Client: My target is a DUF883 domain-containing protein from Oxalobacteraceae, possibly just one domain of it: MLQSSEIERRFSSIQQAIGQASQTLQADSAPSQLKDCIQKLDRESSKAQQVIQSHDENRIRQCVDELESMGDEAKRVCRSQAAVTPRVTEAIMKVHDELSDLKHQLH

My starting design is a 93-residue minibinder: SPLTPRERERAADYEEQLQTLRNGLQNEDRSPEQMISALEQLIFIAREAAKAPAFRRRMQRNIRTLRRLARILKRAPRLARAVKRMFRRAFPS

Predicted starting complex, target first:
């Protein structure tokens, strides 16, 4: 069972991964559909910060599940593109992996 | 020893990306540049899957083939149709 400080630390790492993915997508001129996925993750993770700090286990779990679903969508979209760079693929997989790992630890 | 959940996921990612490339080459007109990018993306995912000992030999062999195909396209883009045939032969459905 994860402690709240560890949850907050992991969430901060996820937000950093989302920011890095956003920068990589811009630098490599990634497809707009993929940029939209990351922009949504950025917006929703910013809203989620208050939920993460609430210490309400059920709300935190639901919030992370929703973000992880968005990370899954980003990975699926990335896989569907005819051409993306390995740097973009790596950035998207990192966001997905960190969300998936946190979700798994909360369930 | 059984695969970890992450190792299983990487193998599945490889197989899904491989199938996506097969479908794209069969059903879509792709430029040589798009084919090279897709091959390089698959190589990256194969390297991630190769971190698991259970997949290492297969992934290393596949990476070698994929790199050869990408090199042919980079050197001779007009051979794209031949590279598609080589890909289908190397990675049958």
């Amino acid at each position: 069972m994860l402690q709240s400080s560890e949850i907050e630390r992991r969430f901060s790492s996820i937000q950093q991964a989302i920011g890095q993915a956003s920068q990589t997508l811009q630098a490599d001129s990634a497809p707009s559909q993929l940029k939209d996925c990351i922009q949504k993750l950025d917006r929703e993770s910013s809203k989620a910060q208050q939920v993460i700090q609430s210490h309400d286990e059920n709300r935190i779990r639901q919030c992370v599940d929703e973000l992880e679903s968005m990370g899954d969508e980003a990975k699926r979209v990335c896989r569907s593109q005819a051409a993306v760079t390995p740097r973009v693929t790596e950035a998207i997989m990192k966001v997905h992996d960190e969300l998936s790992d946190l979700k798994h630890q909360l369930h | 020893s059984p695969l970890t959940p992450r190792e299983r996921e990487r193998a599945a990612d490889y197989e899904e990306q491989l199938q996506t490339l097969r479908n794209g080459l069969q059903n879509e007109d792709r430029s040589p540049e798009q084919m090279i990018s897709a091959l390089e993306q698959l190589i990256f995912i194969a390297r991630e899957a190769a971190k698991a000992p259970a997949f290492r030999r297969r992934m290393q062999r596949n990476i070698r083939t994929l790199r050869r195909l990408a090199r042919i396209l980079k050197r001779a883009p007009r051979l794209a149709r031949a590279v598609k045939r080589m890909f289908r032969r190397a990675f049958p459905s």

Where does it sit?

Consultant: On two target helices and the loop between them. One helix presents the basic K75 and R79, the loop runs from Q81 to T85, and the other helix offers P86, T89, M93 and the acidic E90, D97 and D101. The binder's first helix meets the charges with R6, E9, R10, D13 and E16, while its second brings S37, Q41 and F44. Every structure and binding effect here is a computed prediction rather than a measurement.

Client: Tell me whether D13R leaves the binder binding better or worse than the starting design.

Consultant: Worse, by prediction, so the starting design stays. In the binder's first helix, D13 forms salt bridges with target K75 and R79. Arginine would put a positive charge beside both, so repulsion is plausible, but the mutant cannot be placed reliably enough to read its contacts.

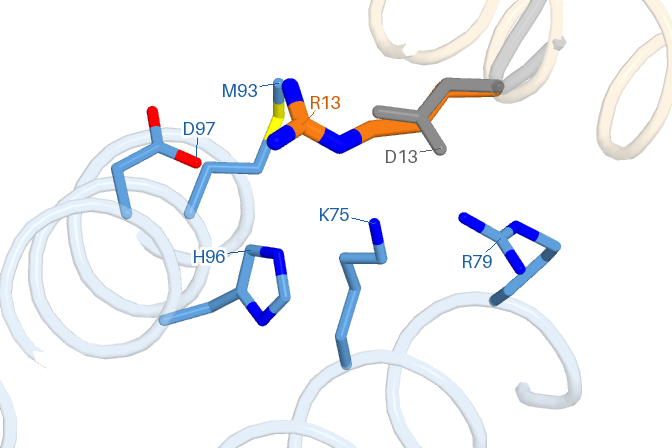
D13R overlaid on the earlier design's pose near target K75 and R79, with the old side chain gray, the new one orange and target residues blue. Here and below, any dashes link polar atoms that lie close in one sampled model; only those that persist from model to model count as bonds in the text.

Client: Quick check on S37L: gain, loss, or wash?

Consultant: A large predicted gain, making this the best design so far. Serine in the second helix touches target A83 and hydrogen-bonds to the V84 backbone. Leucine gives up that bond and lies against A83 and T85, while binder T20 meets target R79. Covering the loop with a larger nonpolar group probably outweighs the lost bond.

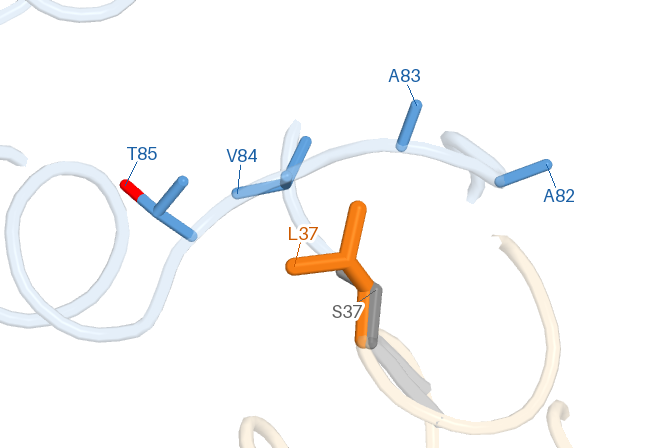
S37L beside target A83, V84 and T85.

Client: We are deciding what to keep, so should F44W bind worse than the best design so far?

Consultant: Yes, it is expected to, and F44 stays. Phenylalanine rests on target T89 and E90, and tryptophan also reaches P86 and M93. However, binder R10 loses its packing with M93, and binder I45 with T89. The larger ring may unsettle its neighbours.

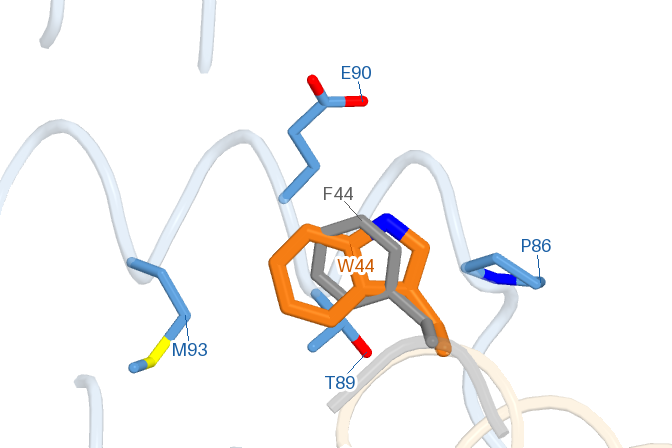
F44W among target P86, T89, E90 and M93.

Client: Rate R6Y with I45F: helps, hurts, or neutral?

Consultant: It hurts badly in the prediction, so neither is kept. Binder R6 forms salt bridges with target D97 and D101, whereas tyrosine only grazes D97. In the second helix, I45 touches target T89, and phenylalanine adds R79 and M93. Losing the bridges is a likely cost, though the two substitutions cannot be judged separately.

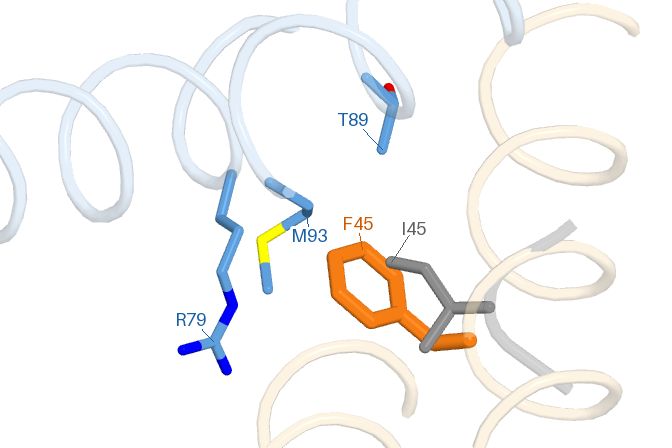
I45F near target R79, T89 and M93.

Client: Describe how the Q41N mutant binds compared with the best design so far.

Consultant: It is predicted to bind more tightly, and is carried forward. Glutamine lies against target V84 and T89, hydrogen-bonding to T89 and the C78 backbone. Asparagine keeps only the T89 bond, but binder R30 now bonds to the target's A82 backbone and binder Q34 meets A83. The shorter side chain may let the binder settle against the loop.

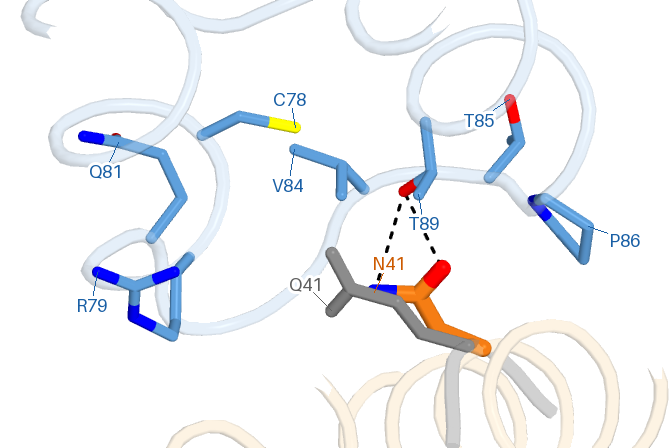
Q41N with target C78, V84 and T89.

Client: Does A38G with I45L leave binding better or worse?

Consultant: Better, as modelled, and both are kept. Binder A38 only skims target A82, and glycine makes no lasting contact. At position 45, packing moves from target T89 to M93, while binder N41 gains P86 and F44 gains M93. The second helix may seat more comfortably, though either substitution could be responsible.

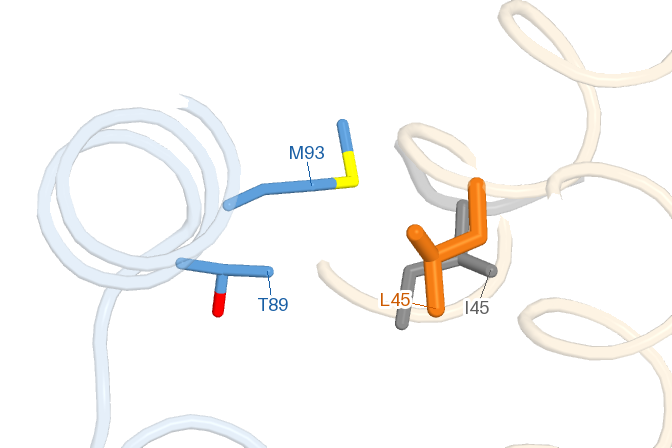
I45L beside target T89 and M93.

Client: R10F with Q17E: gain, loss, or wash?

Consultant: A large predicted loss, so both are dropped. In the first helix, R10 sits near target K75, leans on M93 and pairs with D97, while Q17 brushes R79. Phenylalanine cannot form that salt bridge, which may matter, but the mutant's placement is too uncertain to explain the result, and Q17E could contribute.

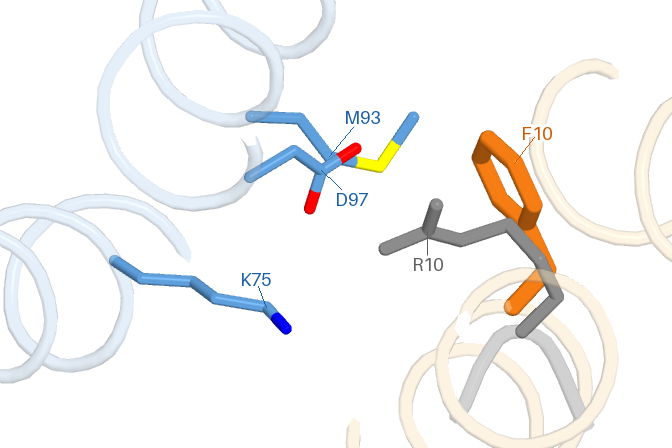
R10F overlaid on the earlier design's pose, with target K75, M93 and D97.

Client: Should the mutant with T20V and L37H bind worse than the best design so far?

Consultant: Yes, far worse by prediction, and neither is retained. Binder T20 rests against target R79, which valine hardly reaches. Histidine at 37 keeps target A83 but loses leucine's contact with T85, and binder N41 comes away from P86. A polar ring may suit the loop poorly, although removing threonine's hydroxyl could also count.

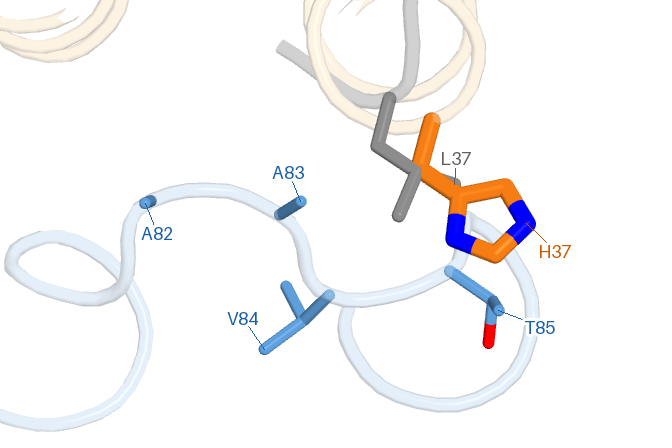
L37H beside target A83 and T85.

Client: How would you rate R30L with E40L?

Consultant: The pair is predicted to help, giving a new best design so far. In a binder loop, leucine at 30 touches target A82 as arginine does. In the second helix, L40 packs against target P86, which glutamate scarcely meets. Binder Q17 gains hydrogen bonds to target R79 and the Q81 backbone, and binder T20 to the R79 backbone, although E16's salt bridge to R79 and some loop packing are lost. Nonpolar side chains plausibly suit alanine and proline better than charges do.

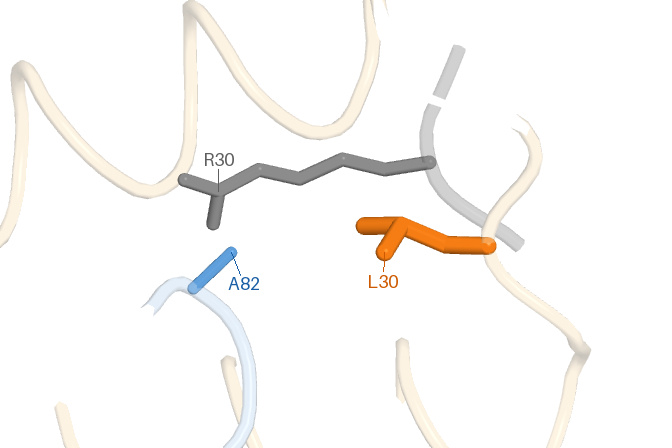
R30L next to target A82.

Client: Describe how N41D compares with that design.

Consultant: Its computed binding is about the same, so N41 stays. Aspartate preserves the hydrogen bond to target T89 and adds a salt bridge to R79, while binder L37 loses T85. That loss, or the cost of taking a charge out of water, may cancel the bridge's benefit.

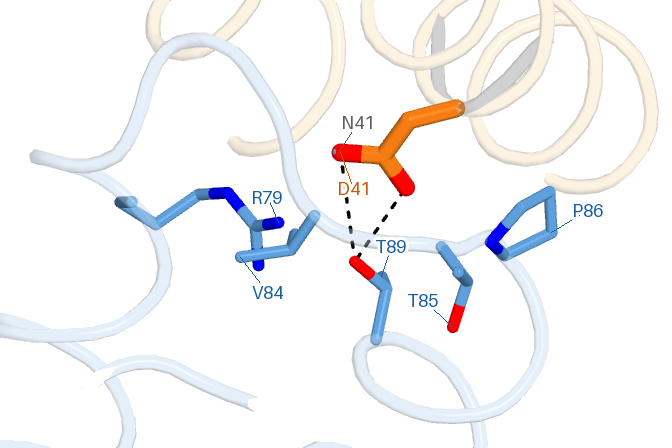
N41D with target R79, T85 and T89.

Client: Tell me whether Q17L makes binding better or worse.

Consultant: Worse, in the prediction, so Q17 remains. Glutamine's amide bonds to target R79 and the Q81 backbone, whereas leucine merely brushes them. Binder D13 gains a bridge to R79, but L37 and L40 lose target T85 and P86. This position seems to need hydrogen bonding.

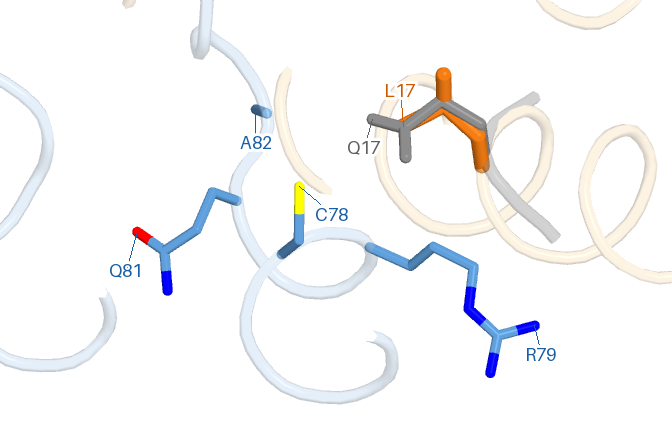
Q17L near target R79 and Q81.

Client: Quick check on E16M with L45R: gain, loss, or wash?

Consultant: A predicted wash, and neither is adopted. Methionine lies against target R79 as glutamate does, and arginine touches T89 as leucine does in the best design so far. Binder D13 gains a bridge to R79 while Q17 loses its bond there. Both long side chains can apparently supply similar packing, unless opposing effects cancel.

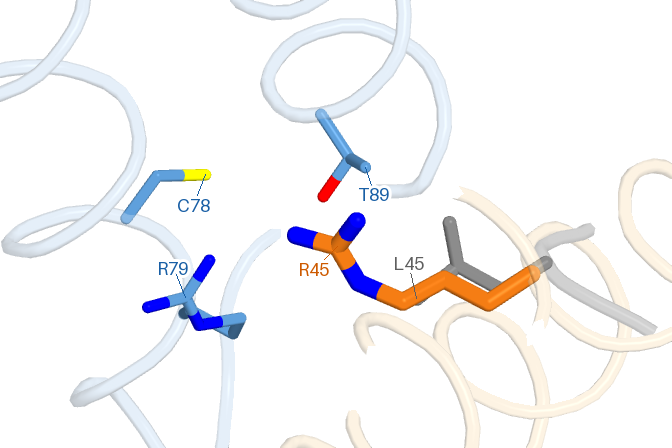
L45R near target R79 and T89.

Client: Should we expect F44R to bind worse?

Consultant: Yes, it is modelled as weaker, so F44 stays. The ring now spans target P86, T89, E90 and M93. Arginine trades that for a salt bridge with E90, and binder L40 loses P86. Broad packing appears more valuable here than a charge pair.

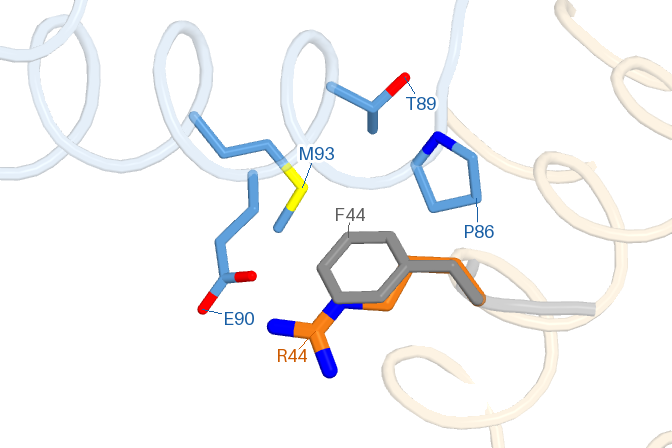
F44R facing target P86, T89, E90 and M93.

Client: Rate N27A: helps, hurts, or neutral?

Consultant: Neutral by prediction, so it is not taken up. Neither side chain at this first-helix position holds a contact with the target, which probably explains the indifference, even though binder L37 picks up target A83.

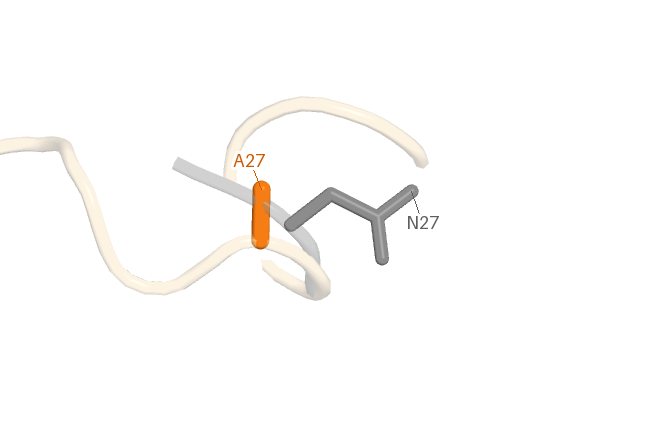
N27A, with no target residue close enough to be drawn.

Client: How does D13G bind compared with the best design so far?

Consultant: About equally, as computed, and D13 stays. Glycine loses the salt bridge to target K75 and only grazes R79, but binder E9 and E16 form bridges to R79, perhaps compensating. This suggests D13R suffers from the added arginine more than the missing aspartate, although the surrounding designs differ.

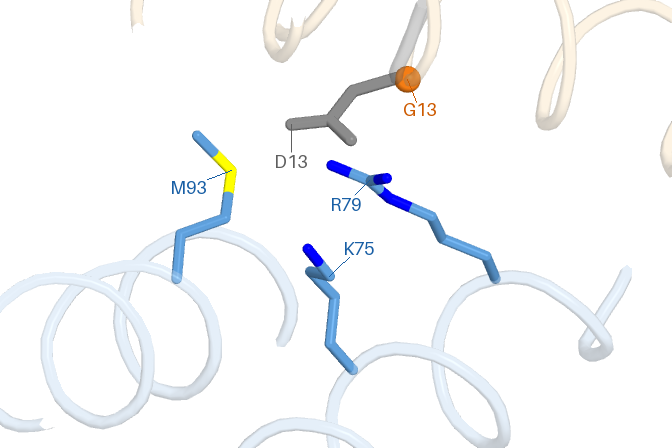
D13G near target K75 and R79.

Client: And L40E with A70L: better or worse?

Consultant: Neither; predicted binding looks about equal, and the pair is left out. Glutamate at 40 packs against target P86 as leucine does, while position 70, in the binder's third helix, has no stable target contact either way. Leucine at 40 therefore seems dispensable, hinting that R30L matters more in the earlier pair, without isolating it.

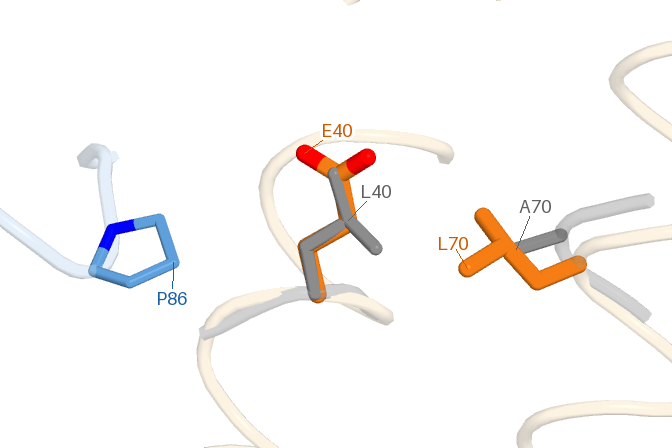
L40E and A70L, with target P86.

Client: Which design is best overall?

Consultant: The one carrying R30L, S37L, A38G, E40L, Q41N and I45L. It has a confidently modelled interface and is predicted to bind far better than the start. Its sequence is: SPLTPRERERAADYEEQLQTLRNGLQNEDLSPEQMILGLLNLIFLAREAAKAPAFRRRMQRNIRTLRRLARILKRAPRLARAVKRMFRRAFPS

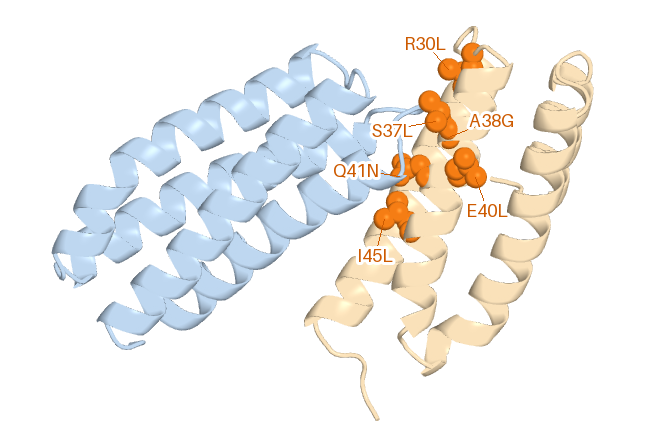
The final complex, with the target pale blue, the binder pale orange and side chains that differ from the start as orange spheres.

Client: So what does this target want from a binder?

Consultant: The predictions favor nonpolar packing along the target's loop and the helix after it. The clearest cases are binder L37 against T85, and F44 across P86, T89, E90 and M93. At binder position 41 they favor a short polar side chain bonding to T89, with asparagine ahead of glutamine and aspartate about level with asparagine. Binder L30, G38, L40 and L45 arrive in pairs, so their individual value is less certain.

Along the binder's first helix, the favored contacts are polar: Q17 and T20 hydrogen-bond around target R79, R6 pairs with D97 and D101, and R10 with D97. Of these, only Q17 is supported by a single substitution.

The predictions argue against arginine at binder position 13, leucine at 17, and tryptophan or arginine at 44. Paired substitutions also suggest caution with aromatic rings at 6 or 10 and histidine at 37. An extra contact or salt bridge need not improve predicted binding, especially when neighbouring packing is lost with it.